# Side-chain replacements in a minibinder against a Polyangia DUF1330 protein

The target is a DUF1330 domain-containing protein from Polyangia.

Target sequence: MGAEGRQHVLLVGLQVTDEASYARYRAGMMPILLSHGGAFGHDFVVARVLKGDERINRVFTLLFPDRAARERFFADPQYRAVRAELFEPAVAATFILGELEATAG

Starting binder sequence: SIRIYLYQPPITRKVILAIIKALEKKYGPENLTITAKFGDSKDPKKPKAILDIKFKAKGISLRDVIDILINVLFGKNFDIEEEN

Predicted structure:
Amino acid sequence: MGAEGRQHVLLVGLQVTDEASYARYRAGMMPILLSHGGAFGHDFVVARVLKGDERINRVFTLLFPDRAARERFFADPQYRAVRAELFEPAVAATFILGELEATAG
Amino acid sequence: SIRIYLYQPPITRKVILAIIKALEKKYGPENLTITAKFGDSKDPKKPKAILDIKFKAKGISLRDVIDILINVLFGKNFDIEEEN
Repeated sequence: MGAEGRQHVLLVGLQVTDEASYARYRAGMMPILLSHGGAFGHDFVVARVLKGDERINRVFTLLFPDRAARERFFADPQYRAVRAELFEPAVAATFILGELEATAG
Repeated sequence: SIRIYLYQPPITRKVILAIIKALEKKYGPENLTITAKFGDSKDPKKPKAILDIKFKAKGISLRDVIDILINVLFGKNFDIEEEN
């Protein structure tokens, strides 16, 4: 359901080190994400890395209507405040694993 | 058409070929054209591969393409616990 009408997707891996702060980040950022038309798609806790960076313990997709919506979300001052307070202390590393977009051809 | 940028890690040529084979199995090789460009930059901000996928049919779901990508990556790179 979440991908309908969305043309841009980020595939992200994280090293989360503070689960409580990260949970609060998710709660605080979700309404902001939704206000930009964004959503989580797949959202997994990694039990172990079979290949790649062993620091990764979360993998998820973020879906946006387009690249402009993604850019507006990450630049949103309310999001940046939540990110600074809750995400940055909770996450030791962030990995952009992939990016998908629909193109006009 | 759909463009996929694949970055560090765990992207390898073997994983990329598995993604291509899965796409061809789902849609039929005669119904899509896949162009793959491989980079060898050490810069983690530059993609390891770019896949351009053109479909004969219109209305192809980006979600279905993402599901294929995720299934290959999780089958080869991550052992996961479902959160949903």

All structures and binding outcomes described here are computed predictions, and none has been measured.

## Candidate 1

With Arg3→Met + Arg63→Met + Val65→Ile, the binder ranks about level with the starting design, which remains the parent sequence. Position 3, in the binder's first strand, pairs with target Glu101 through its backbone, which methionine does as readily as arginine. In the second helix, Met63 exchanges contact with target Ala3 for His42 and Leu63, while position 65 still only grazes target Leu100.

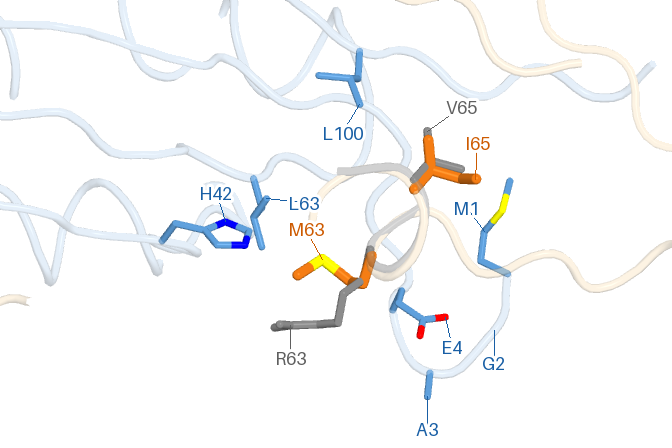
Arg63→Met + Val65→Ile near target Ala3, His42, Leu63 and Leu100, with old side chains gray, new ones orange and target residues blue. These views use one predicted model apiece and draw its polar contacts as dashes; a bond that most other predictions lack is treated as absent in the text.

## Candidate 2

Ile2→Arg + Tyr5→Arg + Tyr7→Phe comes out behind in the prediction and is dropped. Arg2 hydrogen-bonds to target Gln7, and Arg5 forms salt bridges with target Glu99 and Glu101, but it also approaches the target's positive Arg67. Phe7 lacks the hydroxyl that bonded to target Glu99. Repulsion and that missing bond may outweigh the new polar contacts.

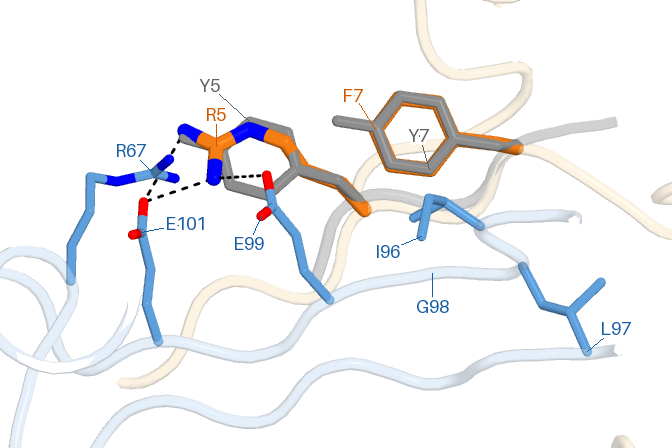
Tyr5→Arg + Tyr7→Phe with target Arg67, Leu97, Glu99 and Glu101.

## Candidate 3

Predicted affinity is essentially unchanged by Ser1→Leu + Lys76→Arg, and the parent sequence stands. Leu1 gives up serine's additional hydrogen bonding to target Thr103 but preserves the backbone pairing, suggesting that the hydroxyl is dispensable. Arg76, like the lysine before it, only brushes target Leu50 and Lys51.

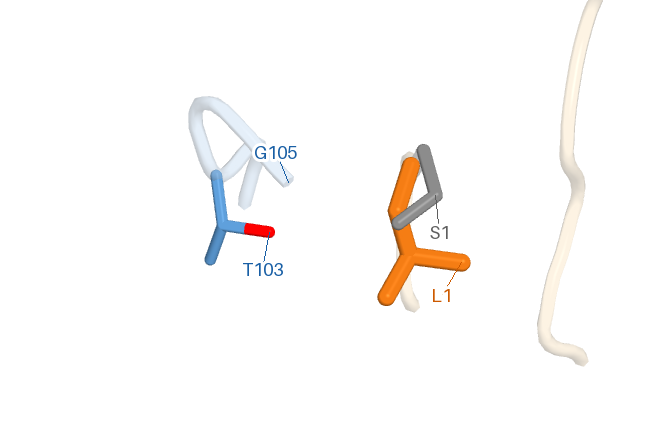
Ser1→Leu beside target Thr103 and Gly105.

## Candidate 4

Pro9→Lys + Val65→Glu + Glu81→Leu makes no clear difference to the ranking and is not retained. Positions 9 and 65 lose contacts that were already marginal. In the binder's fourth strand, Leu81 reproduces glutamate's backbone bond to target Val45 and its packing against Val45 and Ala47, so a negative charge seems unnecessary here.

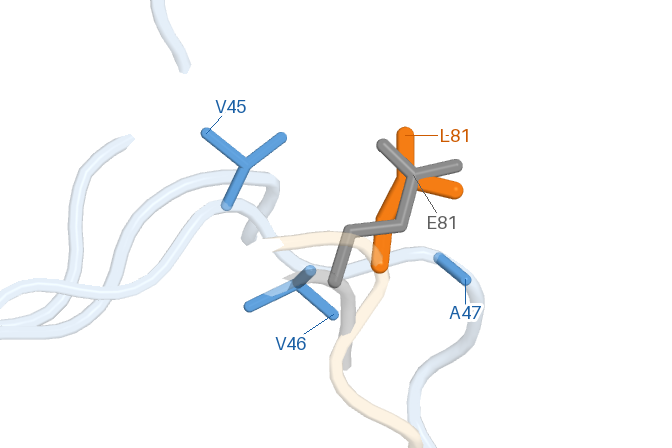
Glu81→Leu alongside target Val45, Val46 and Ala47.

## Candidate 5

With Leu69→Glu + Ile70→Leu + Lys76→Met, the modelled interface deteriorates, and the candidate is set aside. All three positions lie in the second helix. Leu69 rests against target Leu100, whereas Glu69 scarcely reaches it. Leu70 keeps target Leu11 and His42 but loses Phe44, and Met76 stays peripheral. A carboxylate near leucines and thinner nonpolar packing are both plausible costs.

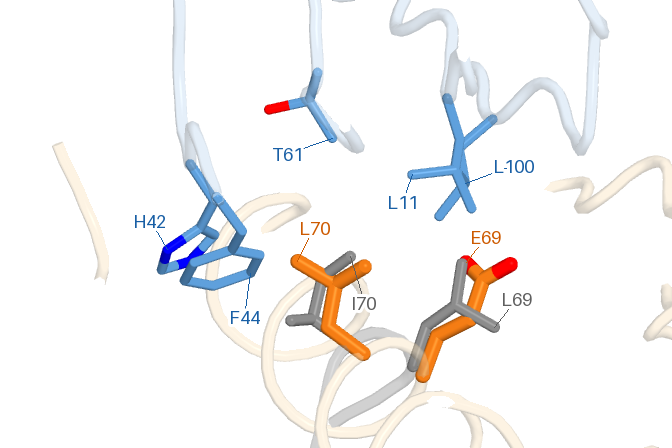
Leu69→Glu + Ile70→Leu facing target Leu11, His42, Phe44 and Leu100.

## Candidate 6

Ile66→Lys + Asp67→Glu + Phe78→Leu is predicted to weaken binding and is discarded. Binder Phe78, in the fourth strand, sits among target Val46, Val49, Ile56 and Val59; the smaller leucine no longer reaches Ile56. Lys66 still meets target Val9 but brings a charge to a nonpolar contact. Either change could be responsible, while Glu67 preserves the hydrogen bond to target His42.

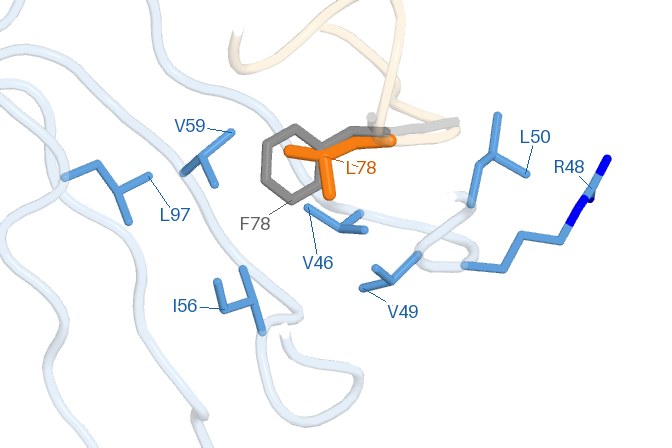
Phe78→Leu among target Val46, Val49, Ile56 and Val59.

## Candidate 7

Val15→Thr + Ile66→Val ranks higher and becomes the parent sequence. Position 15, in the first helix, has no lasting target contact in either form. Val66 retains target Val9 and adds Leu100, and elsewhere binder Pro10 gains contact with target Leu97. A smaller nonpolar side chain may let the second helix settle more favorably, although the effects of the two replacements cannot be separated.

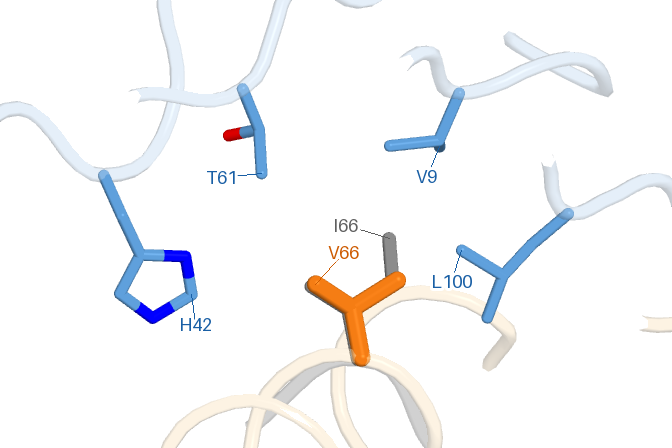
Ile66→Val with target Val9, His42, Thr61 and Leu100.

## Candidate 8

For Val65→Tyr + Asp79→Val, predicted affinity is lower than for the new parent sequence, which is kept. Val79 maintains backbone bonds to target Ala47 and Arg48 and still lies against Arg48 and Leu50, but it cannot form aspartate's salt bridge with Arg48. Since Tyr65 hardly engages the target, the missing charge pair is the likelier cause.

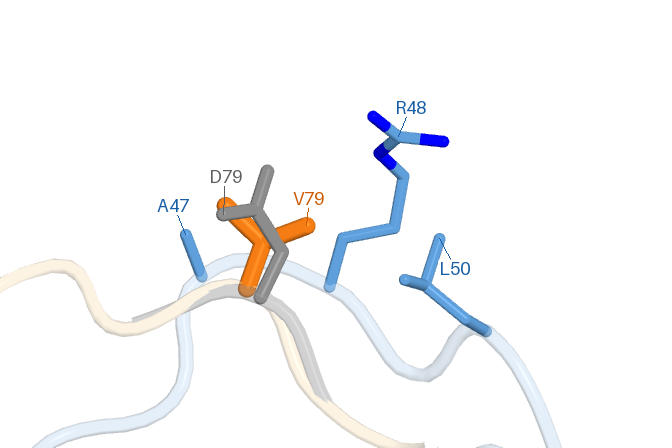
Asp79→Val opposite target Ala47, Arg48 and Leu50.

## Candidate 9

Ser1→Tyr + Leu6→Glu comes out far behind in the prediction and is rejected. Tyr1 remains paired with target Thr103. Position 6 makes little target contact before or after, yet neighboring Tyr7 loses both its backbone bond and its packing with target Leu97. Exchanging a nonpolar residue for a charged one may unsettle this end of the first strand.

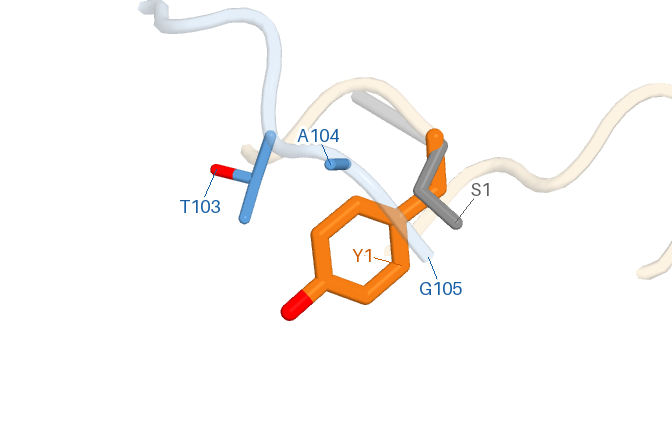
Ser1→Tyr next to target Thr103, Ala104 and Gly105.

## Candidate 10

Under Ile4→His + Phe78→Ile, the modelled interface deteriorates sharply, and neither replacement is kept. His4 still touches target Leu100, though with a more polar side chain. The binder shifts, and Ile78 meets target Phe44 instead of the cluster of Val46, Val49, Ile56, Val59 and Leu97. A short, branched side chain probably cannot fill the space that the phenyl ring spans.

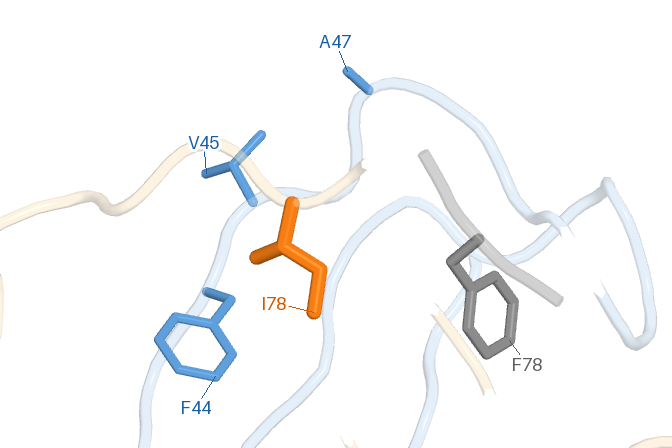
Phe78→Ile near target Phe44, Val45 and Ala47, with the old binder overlaid on the new pose.

## Candidate 11

Arg3→Gln + Ile4→Phe ranks about equal to the parent sequence and does not displace it. Gln3 keeps the backbone bond to target Glu101. Phe4 holds target Leu100 and extends to Leu11, while binder Tyr5 loses its contacts with Glu101. Position 4 apparently accommodates a larger hydrophobic group, with no net benefit in this pairing.

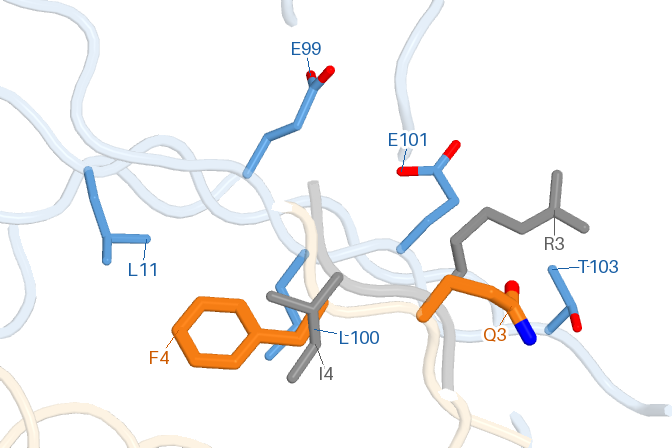
Arg3→Gln + Ile4→Phe with target Leu11, Leu100 and Glu101.

## Candidate 12

Val65→Trp + Asp79→Ser is predicted to weaken binding greatly and goes no further. Trp65 now presses against target Leu100, but the binder moves. Ser79 bonds to the backbone of target Val45 instead of Ala47 and Arg48, and the salt bridge disappears. Added bulk in the helix, loss of the acidic anchor, or both may push the fourth strand out of register.

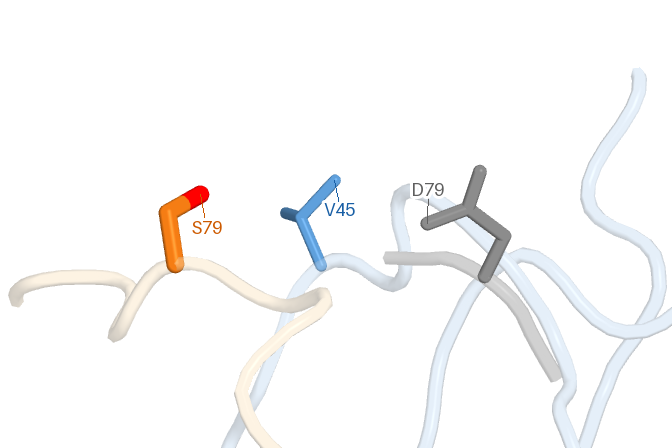
Asp79→Ser beside target Val45, with the old binder superimposed on the new pose.

## Candidate 13

The combination Asp67→Tyr + Phe74→Val + Ile80→Trp ranks lower, leaving the parent sequence in place. Tyr67 trades a hydrogen bond to target His42 for packing against His42 and Phe44. Val74 touches target Val59 rather than Phe44, and Trp80 keeps Phe44 but loses target Val46. Redistributing aromatic bulk seems to fit this hydrophobic surface less well, though no single replacement can be blamed.

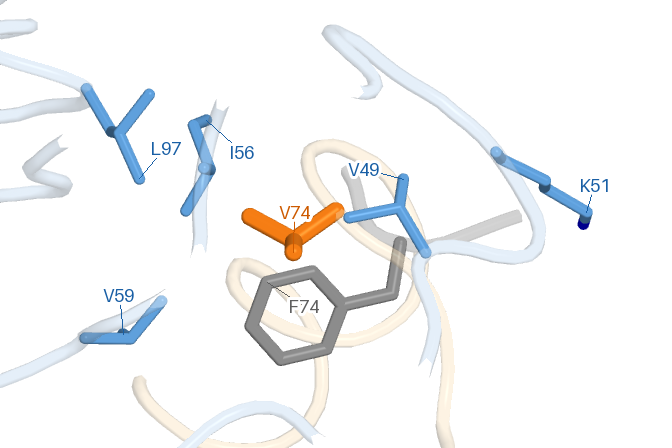
Phe74→Val near target Val49, Ile56 and Val59, with the old binder laid over the new pose.

## Candidate 14

With Pro9→Asp + Val72→Met + Glu81→Lys, the modelled interface improves, and all three replacements enter the parent sequence. Lys81 keeps the backbone bond to target Val45 and adds packing against Val45 and Ala47, as lysine's long aliphatic stem allows. Asp9 loses proline's contact with target Phe95, and position 72 stays off the interface. Leucine at 81 packs similarly without a gain in candidate 4, so these contacts do not fully explain the result.

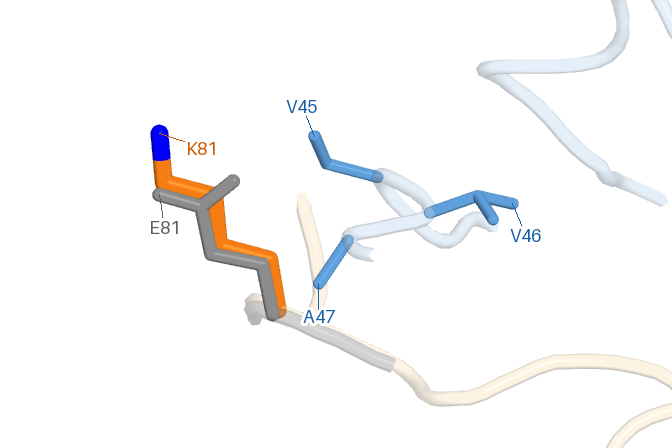
Glu81→Lys alongside target Val45, Val46 and Ala47.

## Candidate 15

Ile2→Phe + Phe78→Trp + Asp79→Tyr falls behind the updated parent sequence in the prediction and is dropped. In a shifted pose, Phe2 keeps target Ala102 but loses Leu100. Trp78 leaves the hydrophobic cluster for target Phe44, and Tyr79 pairs with target Val45, abandoning Arg48. Tryptophan may be too large for the site, although the lost salt bridge could also account for the outcome.

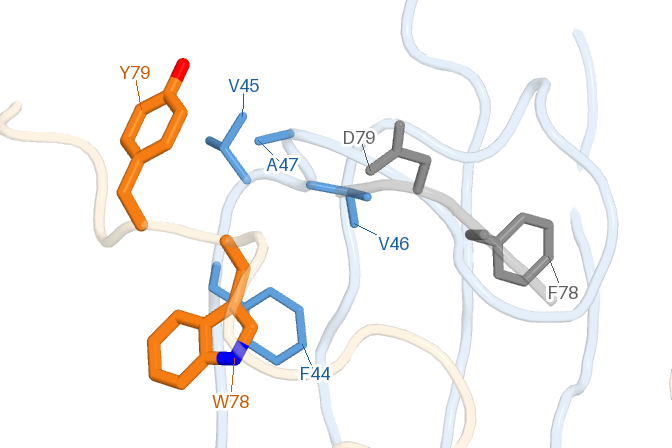
Phe78→Trp + Asp79→Tyr along target Phe44 to Ala47, with the old binder overlaid on the new pose.

## Candidate 16

Asp79→Arg + Ile80→Met + Glu82→Lys gives lower predicted affinity and is not adopted. Arg79 keeps its backbone bonds but loses packing against target Arg48 and Leu50, and its positive charge rules out the salt bridge. Lys82 gives up glutamate's backbone bond and packing with target Val45. Met80 reaches beyond target Phe44 to Val46 and Val59, apparently too little to compensate.

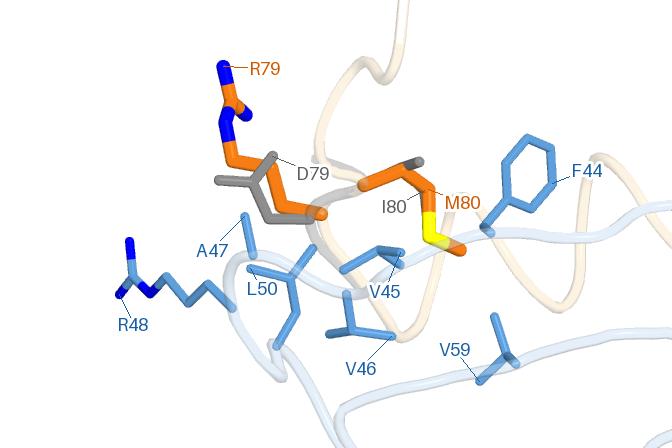
Asp79→Arg + Ile80→Met with target Phe44, Val46, Arg48 and Val59.

## Candidate 17

The pair Ile2→Phe + Glu82→Pro ranks lower, so the parent sequence stands. Phe2 adds target Gln7 and Glu101 to the existing contacts with Leu100 and Ala102. Pro82, however, detaches from target Val45. Proline has no amide hydrogen and fits poorly in β-strands, so disrupted pairing is a reasonable explanation.

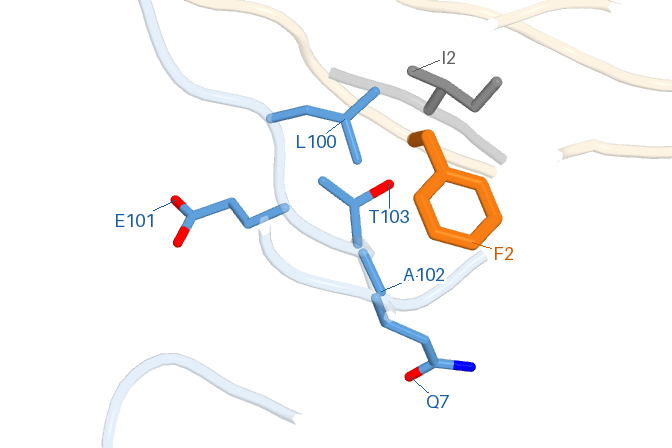
Ile2→Phe among target Gln7, Leu100, Glu101 and Ala102.

## Candidate 18

For Asn71→Ile + Ile80→Phe + Glu82→Met, predicted affinity is much lower, and the candidate is discarded. Ile71, in the second helix, cannot make asparagine's hydrogen bond to target His42, and Met82 loses hold of target Val45. Phe80 adds target Val46 and Val59 to its contact with Phe44, but broader hydrophobic packing again seems unable to offset lost polar interactions.

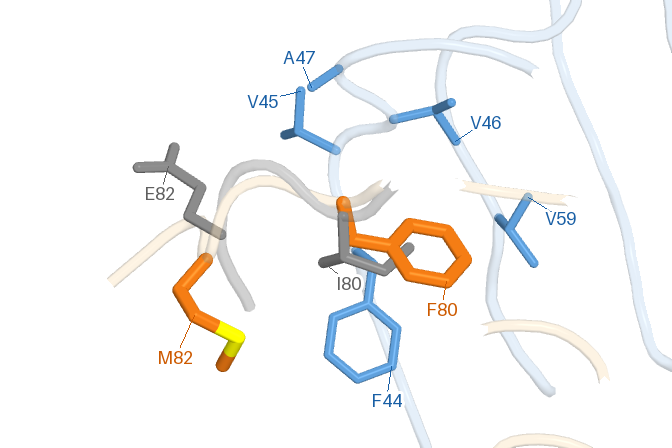
Ile80→Phe + Glu82→Met facing target Phe44, Val45, Val46 and Val59.

## What the predictions favor

The best design is candidate 14, which carries Pro9→Asp + Val15→Thr + Ile66→Val + Val72→Met + Glu81→Lys and ranks far higher than the starting binder.

Final binder sequence: SIRIYLYQDPITRKTILAIIKALEKKYGPENLTITAKFGDSKDPKKPKAILDIKFKAKGISLRDVVDILINMLFGKNFDIKEEN

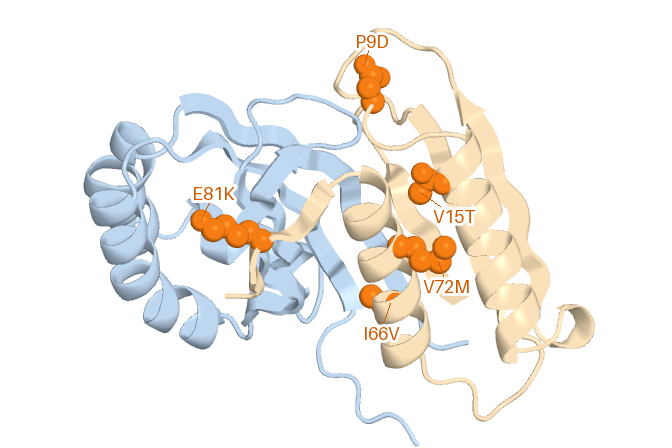
The final complex, with the target pale blue, the binder pale orange and side chains that differ from the start as orange spheres.

The predictions favor a binder that pairs its backbone with two target strands and covers the nearby hydrophobic surface with a helix. Binder positions 1, 3, 5 and 7 pair along target Leu97 to Thr103, while the segment from 77 to 84 follows target Asp43 to Lys51. Positions 1, 3 and 81 can accept quite different side chains.

The clearest preferences, though inferred from combined replacements, are for phenylalanine at 78 to fill the cluster around target Val49 and Ile56, aspartate at 79 to pair with target Arg48, and glutamate at 82, where every alternative tried loses target Val45. On the helix, favored designs present nonpolar Val66, Ile70 and Phe74 to the patch around target Leu11, Phe44 and Leu100, with polar Asp67 and Asn71 beside target His42. A hydrophobic residue at binder position 4 also suits Leu100.

The predictions argue against charges at binder positions 6, 66 and 69, positive residues near target Arg48 or Arg67, and smaller or larger substitutes for Phe78. Extra packing is not favored when it costs the salt bridge or the register of the paired strands.